Substitutions in a minibinder against a bacterial DUF86 protein

The target is a bacterial DUF86 domain-containing protein, or possibly one domain of it: MRSEITDLALRDILHHIDLATEFVANTDLVVFKNDLRTLYAVTRCLEIISEASRRVANDVKIRHPSIGWRQIAAAGNVYRHDYEDVAAQMVWDTVHRALPALRAAVSRELADKLQSPVPPHTHRGTPPPPVDG

The starting design is a minibinder of 67 residues: SVHEQIDQLPPGLSPEVLQGMREAVDQNPEAYERASKIPPASDEELAEKAKLLIRFYAEYLKRKAAQ

Computed backbone of the complex, before any changes:
Amino acid sequence: MRSEITDLALRDILHHIDLATEFVANTDLVVFKNDLRTLYAVTRCLEIISEASRRVANDVKIRHPSIGWRQIAAAGNVYRHDYEDVAAQMVWDTVHRALPALRAAVSRELADKLQSPVPPHTHRGTPPPPVDG
Amino acid sequence: SVHEQIDQLPPGLSPEVLQGMREAVDQNPEAYERASKIPPASDEELAEKAKLLIRFYAEYLKRKAAQ
Repeated sequence: MRSEITDLALRDILHHIDLATEFVANTDLVVFKNDLRTLYAVTRCLEIISEASRRVANDVKIRHPSIGWRQIAAAGNVYRHDYEDVAAQMVWDTVHRALPALRAAVSRELADKLQSPVPPHTHRGTPPPPVDG
Repeated sequence: SVHEQIDQLPPGLSPEVLQGMREAVDQNPEAYERASKIPPASDEELAEKAKLLIRFYAEYLKRKAAQ
């Protein structure tokens, strides 16, 4: 049984990946390091992604073993501290090097969840078909 | 070491950042070992070691910039 909590968490992750990606679109690291407003906005997206990842069920995580789920879950506490230029570098690296693979995994899981496992009008309560056996 | 902390560091850190963290520890490994003497234990204690590693790297970069 897939959890509603996992569904909401996956949507939160996807949304905030897309926001973080948009916030750094068409910029570079030098500009980003000097743009405290954008740094804080992206950092908040990463904190939300980190918190939401802890609510994703383990069976989802096992299907995507190349994703650093433990790192994502732990990183929210790291992002909350002011490490000056190091903070901007770490945030930049996560957005550009880790978020694309996470987005692909989350998008795949959300696409698979749109498929119902059993149609509601199947003949479960009726005798099996006599001929195709 | 950096390997022990990897699960508590943000994902996707570049090889240059990870190497800088190793260099920061290697510059004064006894200071890092003294500051990081938390017994192996919970994720919270490992997270504290990871935050310490990041602080050593930040201080290392400040010293390099002052040269």

The site consists of two helical stretches of the target, one around Gln71 and Ala75 and the other from Val86 to Ala98, with a loop between them that carries Val78, Tyr79 and Tyr83. A binder loop, running from Ile6 to Ser14, hydrogen bonds to target Gln71, Asp93, Thr94 and Arg97, largely through backbone contacts. From the binder's third helix, Ile54 and Tyr57 rest on a hydrophobic patch formed by target Val78, Tyr83, Val86 and Met90. Every structure here is computed, and every statement about binding comes from a predicted interface, not a measurement.

The first step combines Gln8Trp, Gly12Ala, Ser14Glu and Tyr57Phe, and the modelled interface deteriorates sharply. The variant cannot be placed reliably, so only the old contacts offer clues. Binder Ser14 hydrogen bonds to target Asp93, and a glutamate there would probably set one negative charge beside another, though any of the four substitutions may contribute. The starting design remains the running best.

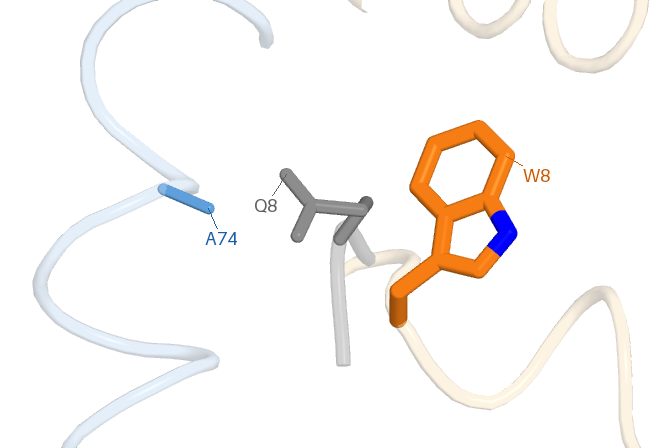
Gln8Trp is overlaid on the earlier pose near target Ala74, with the old side chain gray, the new one orange and target residues blue. Each close-up shows one of several predicted models, with close polar atoms joined by dashes; some don't hold up in repeat predictions, and the text doesn't count them.

Gln8Glu, Leu9Arg, Leu13Val and Lys62Asn together give what is expected to be a much weaker binder, again without a dependable pose. Valine may fall short of target Met90, which binder Leu13 reaches, and a neutral asparagine cannot keep the salt bridge from binder Lys62 to target Glu84.

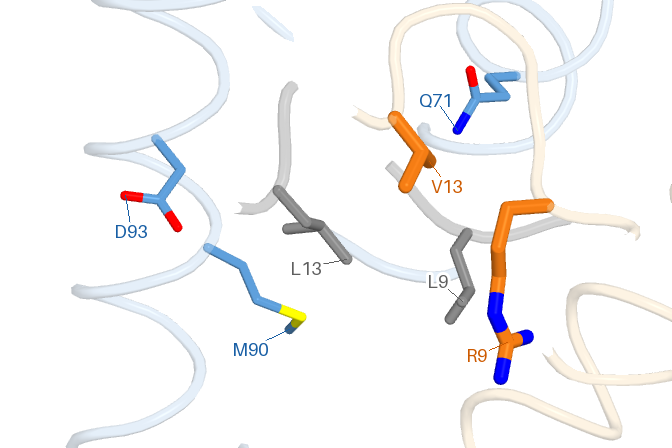
Leu13Val and Leu9Arg are superposed on the earlier pose with target Gln71, Met90 and Asp93.

Pro11Glu, on its own, is predicted to be deleterious. The binder's proline nestles among target Gln71, Ile72, Thr94 and Ala98, with a backbone hydrogen bond to Thr94. Where the glutamate would settle is uncertain, but a flexible, charged side chain seems a poor replacement for a compact ring that also restrains the loop.

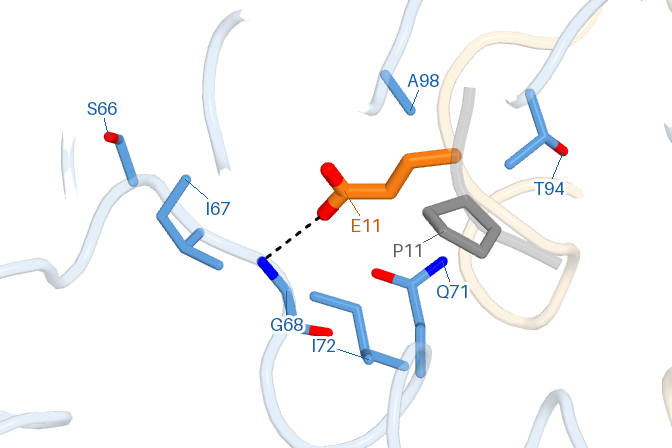
Pro11Glu is shown with target residues including Gln71, Ile72, Thr94 and Ala98.

With Leu13Ser, Ser14Lys, Met21Tyr and Ile54Leu, the design is far less likely to bind, by the model, and its position is unresolved. Binder Leu13 and Ile54 both lean on target Met90, and binder Met21 grazes it. Reshaping all three while removing the serine that bonds to target Asp93 may be too much disruption in one area.

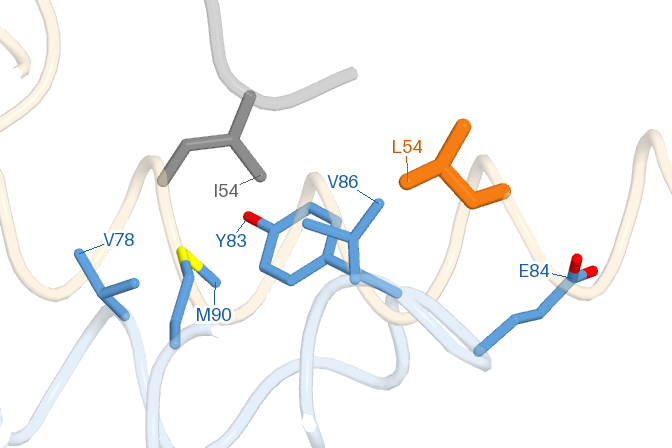
Ile54Leu is laid onto the earlier pose beside target Val78, Tyr83, Val86 and Met90.

The next step brings Gln8Leu, Lys51Gln, Arg55Tyr and Lys62Tyr, and is predicted to be strongly deleterious. It strips positive charge from the binder's third helix, where Lys51 meets target His81 and Lys62 pairs with target Glu84. Poorer electrostatic matching is plausible, although there is no trustworthy pose to check it against.

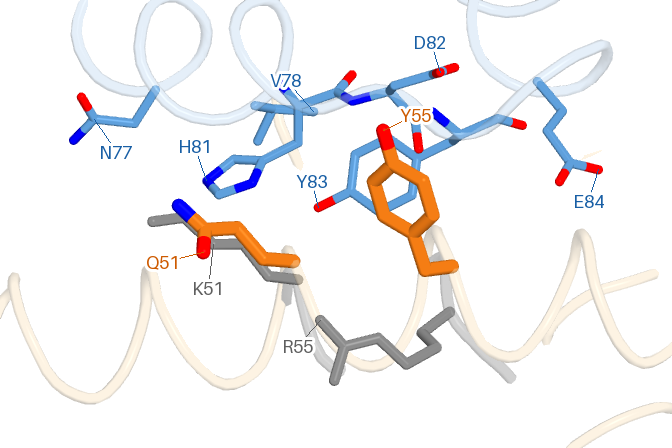
Lys51Gln and Arg55Tyr appear on the earlier pose near target His81, Asp82, Tyr83 and Glu84.

Pairing Pro11Arg with Lys62Arg is expected to make a weaker binder. The new contacts are uncertain, but arginine at binder position 62 at least preserves the charge facing target Glu84. Suspicion therefore falls on the loss of the binder's proline, in keeping with the result for glutamate there.

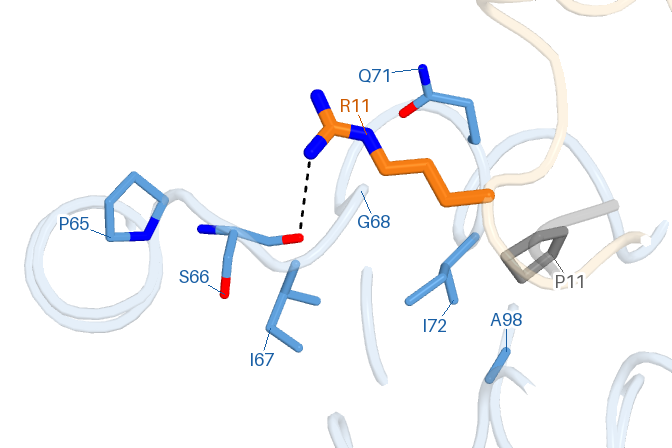
Pro11Arg is drawn with target Pro65 to Gly68, Gln71, Ile72 and Ala98.

Pro10Phe and Leu13Gln come next, and the modelled interface improves, making this the running best. Binder Gln13 keeps the leucine's packing against target Met90 and adds hydrogen bonds to the Met90 backbone and to Thr94. Binder Phe10 lies against Met90, giving up the proline's contacts with target Gln71, Ala75, Val78 and Tyr79. The backbone bonding to Gln71 passes from binder Ile6 and Leu9 to Gln8, and binder Asp43 gains a salt bridge to target Arg70. Glutamine's ability both to pack and to hydrogen bond is an attractive explanation, but this step does not separate the two substitutions.

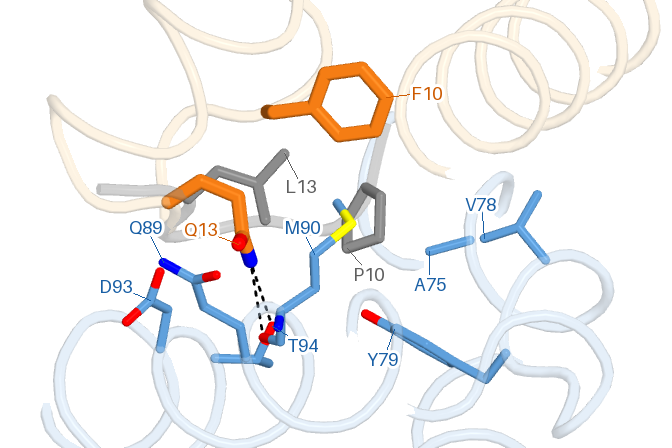
Leu13Gln and Pro10Phe are shown among target residues including Ala75, Tyr79, Met90 and Thr94.

Adding Gln8Trp and Leu46Lys leaves the design less likely to bind, by the model. Binder position 8 loses its backbone hydrogen bond to target Gln71, which the tryptophan only brushes. Where binder Leu46 lay against target Arg70, the lysine brings a like charge close. Either change could account for the loss.

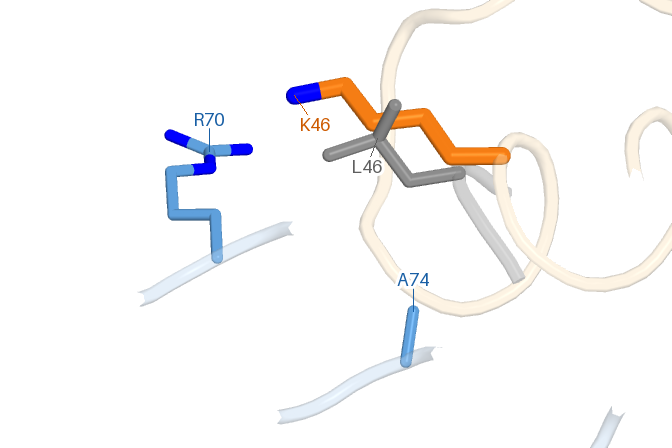
Leu46Lys is shown beside target Arg70 and Ala74.

Ala50Met is predicted to be beneficial and is carried forward. From the binder's third helix, alanine scarcely reaches target Val78, whereas methionine makes a proper contact with target Ala75. The longer, flexible nonpolar side chain probably fills space left open over this small target residue.

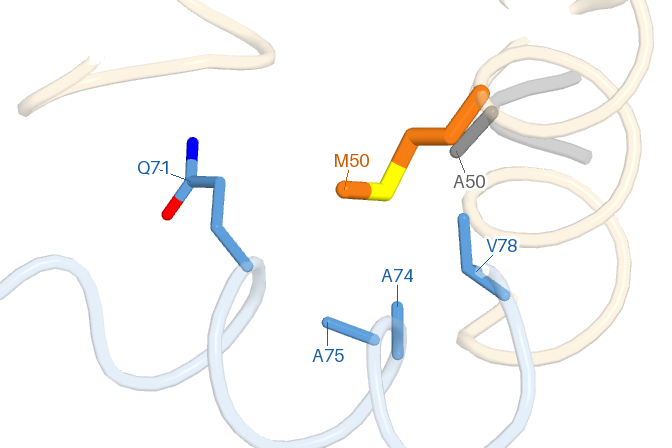
Ala50Met is drawn with target Gln71, Ala74, Ala75 and Val78.

Phe10Pro, Pro40Gly, Asp43Pro and Phe56Tyr yield what is expected to be a stronger binder, which becomes the running best. The restored binder Pro10 touches target Ala75 and Tyr79 as well as Met90, and the backbone bonds to target Gln71 return to binder Ile6 and Leu9. Binder Gly40 makes a backbone hydrogen bond to target Arg70, which the proline only skimmed, while binder Ser42 loses its own. Binder Pro43 trades the Arg70 salt bridge for packing against target Ala73, and position 56 has no steady contact before or after. The gain belongs to the set as a whole.

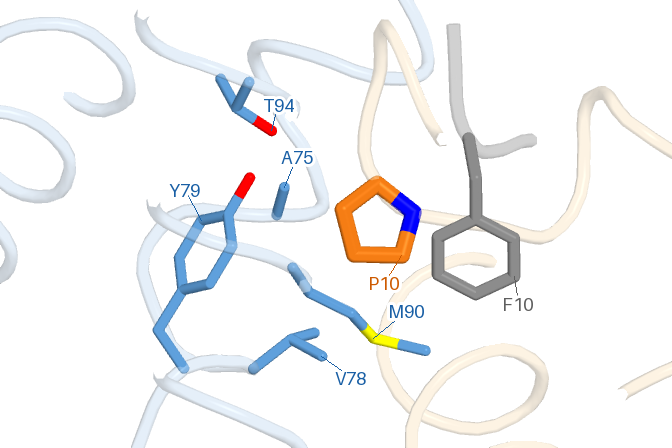
Phe10Pro is shown with the old binder laid onto the new pose, near target Ala75, Val78, Tyr79 and Met90.

On Met50Lys, the modelled interface deteriorates severely. In the running best, the binder's methionine is bedded among target Gln71, Ala74, Ala75 and Val78. The variant has no reliable pose, but since lysine has similar reach, the likely problem is burying a charge against a largely nonpolar surface.

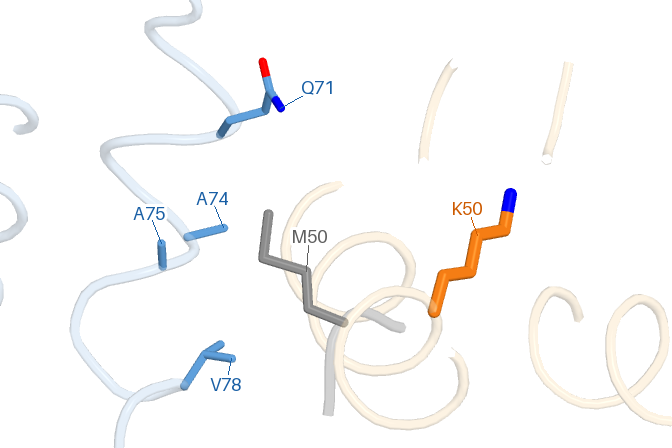
Met50Lys is overlaid on the earlier pose with target Gln71, Ala74, Ala75 and Val78.

Ile6Val is predicted to be neutral, so isoleucine stays. Both binder residues make the backbone hydrogen bond to target Gln71, which presumably explains why trimming the side chain matters so little.

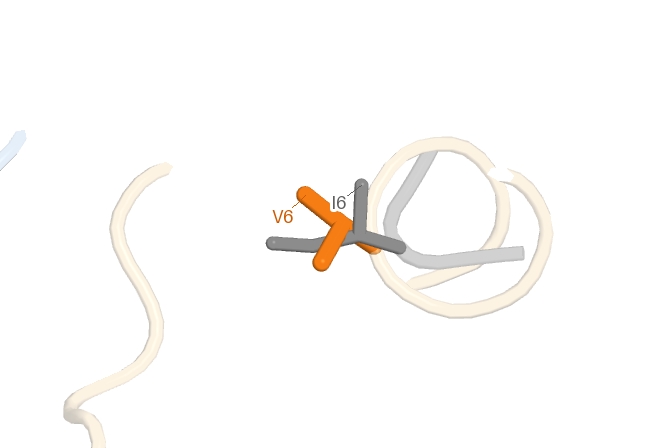
Ile6Val is shown with no target residue close enough to draw.

Pro11Met with Arg55Lys makes binding less likely, by the model. Binder Lys55 lies against target Tyr83 as the arginine did. Binder Met11 keeps the contact with target Ile72 and the backbone bond to Thr94, but loses the packing against Gln71 and Ala98. Binder Ile6 and Leu9 also let go of Gln71, suggesting that the disturbance spreads along the loop.

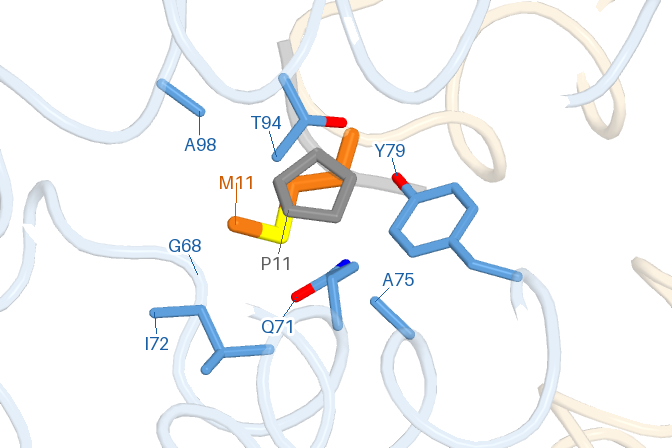
Pro11Met is drawn with target residues including Gln71, Ile72, Tyr79, Thr94 and Ala98.

Pro11Met alone is predicted to be strongly deleterious. The backbone bond to target Thr94 survives, but the proline's packing is gone, and binder Ile6 and Leu9 again lose their bonds to target Gln71. Replacing the proline is thus enough to do the damage. The contacts do not clearly explain why the loss is milder alongside Arg55Lys.

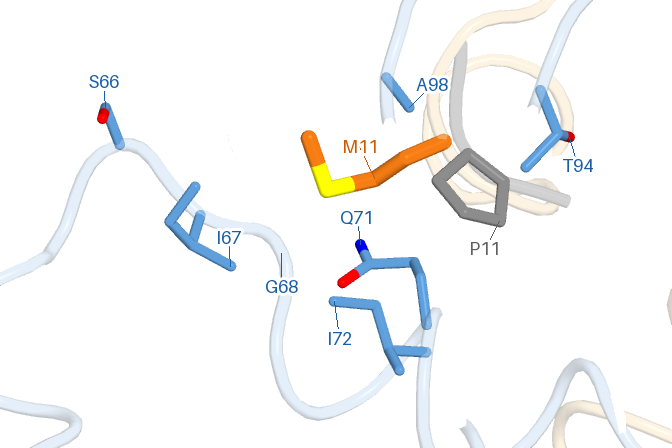
Pro11Met appears with target Ser66 to Gly68, Gln71, Ile72, Thr94 and Ala98.

With Pro10Phe by itself, the modelled interface holds about level, and proline is retained. Phenylalanine keeps only target Met90 among the proline's partners, but binder Met21 also comes against Met90 and binder Gln8 takes over the bonding to target Gln71. The two arrangements seem comparable, which points to Leu13Gln as the source of the earlier joint gain, although the surrounding sequence has since changed.

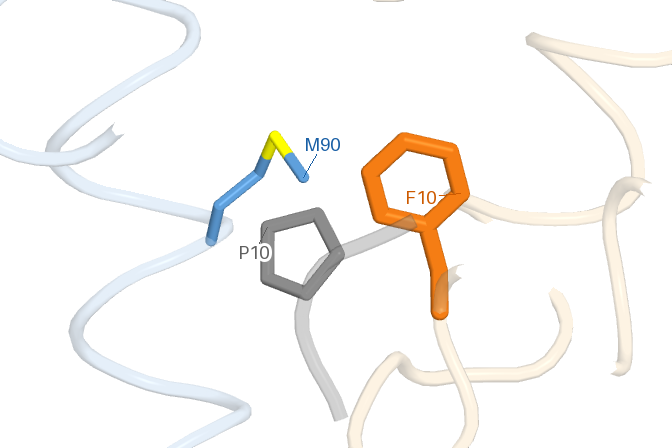
Pro10Phe is shown beside target Met90, with the old binder superposed on the new pose.

Ala41Val, Leu46Val, Ile54Val and Tyr57Phe are expected to produce a far weaker binder, and no convincing pose emerges. Each looks conservative, but valine shortens the reach of binder Leu46 toward target Arg70 and Ala74, and of binder Ile54 toward target Tyr83 and Met90. Binder Tyr57, against target Val86 and Met90, loses its hydroxyl. Several small losses may add up, and valine's low helix propensity could contribute.

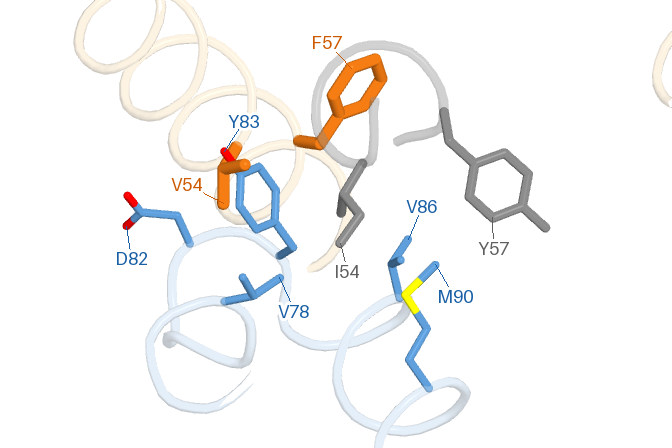
Ile54Val and Tyr57Phe are laid onto the earlier pose near target Val78, Tyr83, Val86 and Met90.

Under Pro11Leu, Ala41Val, Ile54Thr and Arg55Glu, the modelled interface deteriorates badly. The binder shifts, its Leu11, Val41 and Glu55 find no lasting contact, and its Thr54 only grazes target Met90. Both the loop and the third helix lose packing, so no single substitution can take the blame.

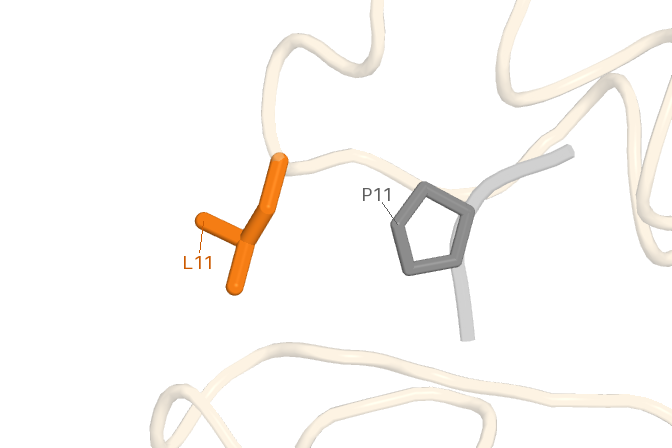
Pro11Leu is shown with the old binder laid onto the new pose and no target residue near enough to draw.

Pro43Asp with Arg55Lys leaves the design about as likely to bind, by the model, and neither is kept. Binder Asp43 exchanges packing against target Ala73 for a salt bridge to target Arg54, but binder Glu44 loses its own bridge to that arginine. One charge pair apparently just replaces another.

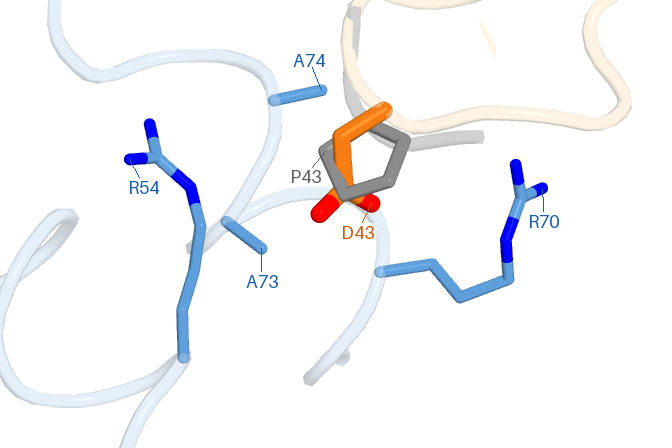
Pro43Asp is drawn with target Arg54, Arg70, Ala73 and Ala74.

Arg55Lys alone is predicted to be neutral, and the running best stands. Either binder side chain lies against target Tyr83, suggesting that this contact does not depend on arginine's guanidinium group.

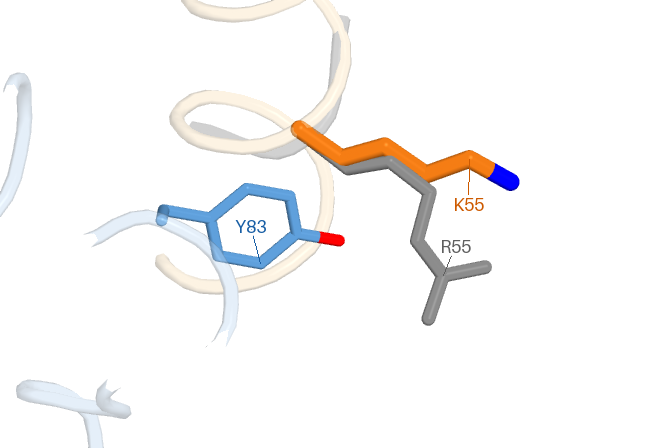
Arg55Lys is shown beside target Tyr83.

The best design overall comes from the tenth step and is expected to be a much stronger binder than the start. It carries Leu13Gln, Pro40Gly, Asp43Pro, Ala50Met and Phe56Tyr: SVHEQIDQLPPGQSPEVLQGMREAVDQNPEAYERASKIPGASPEELAEKMKLLIRYYAEYLKRKAAQ

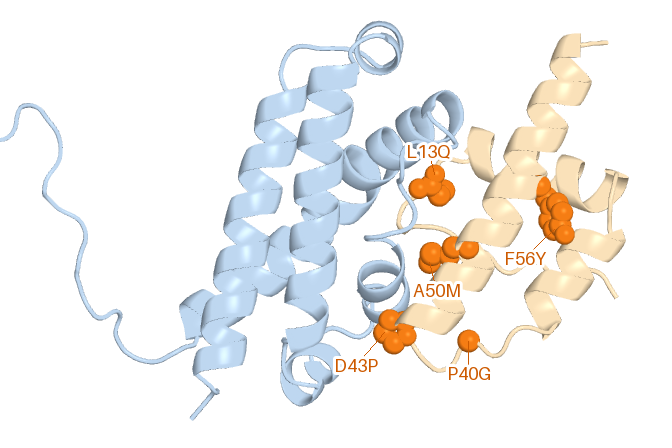
The whole final complex is shown with the target pale blue, the binder pale orange and the side chains that differ from the start as orange spheres.

Against this target, the predictions favor a closely fitted, hydrogen-bonding loop beside a helix with a nonpolar face. In the binder's loop they favor proline at position 11, against target Gln71, Ile72 and Ala98, since every variant that replaces it fares worse. Glutamine appears to suit binder position 13, where it both packs and hydrogen bonds around target Met90 and Thr94, while binder Ser14 supplies a small polar partner for target Asp93. Binder position 10 accepts proline or phenylalanine, and position 6 isoleucine or valine.

On the binder's third helix, the clearest preference is for a long, uncharged side chain at position 50, where methionine covers target Ala74, Ala75 and Val78. Binder Leu46, Ile54 and Tyr57 extend the packing from target Arg70 to Tyr83, Val86 and Met90, and binder Gly40 and Pro43 meet target Arg70 and Ala73, although the support for these comes only from combined substitutions. Arginine and lysine serve about equally at binder position 55. The predictions argue against replacing Pro11 or putting lysine at position 50 and, more tentatively, against shrinking the helix's hydrophobic side chains or placing like charges beside target Arg70 and Asp93.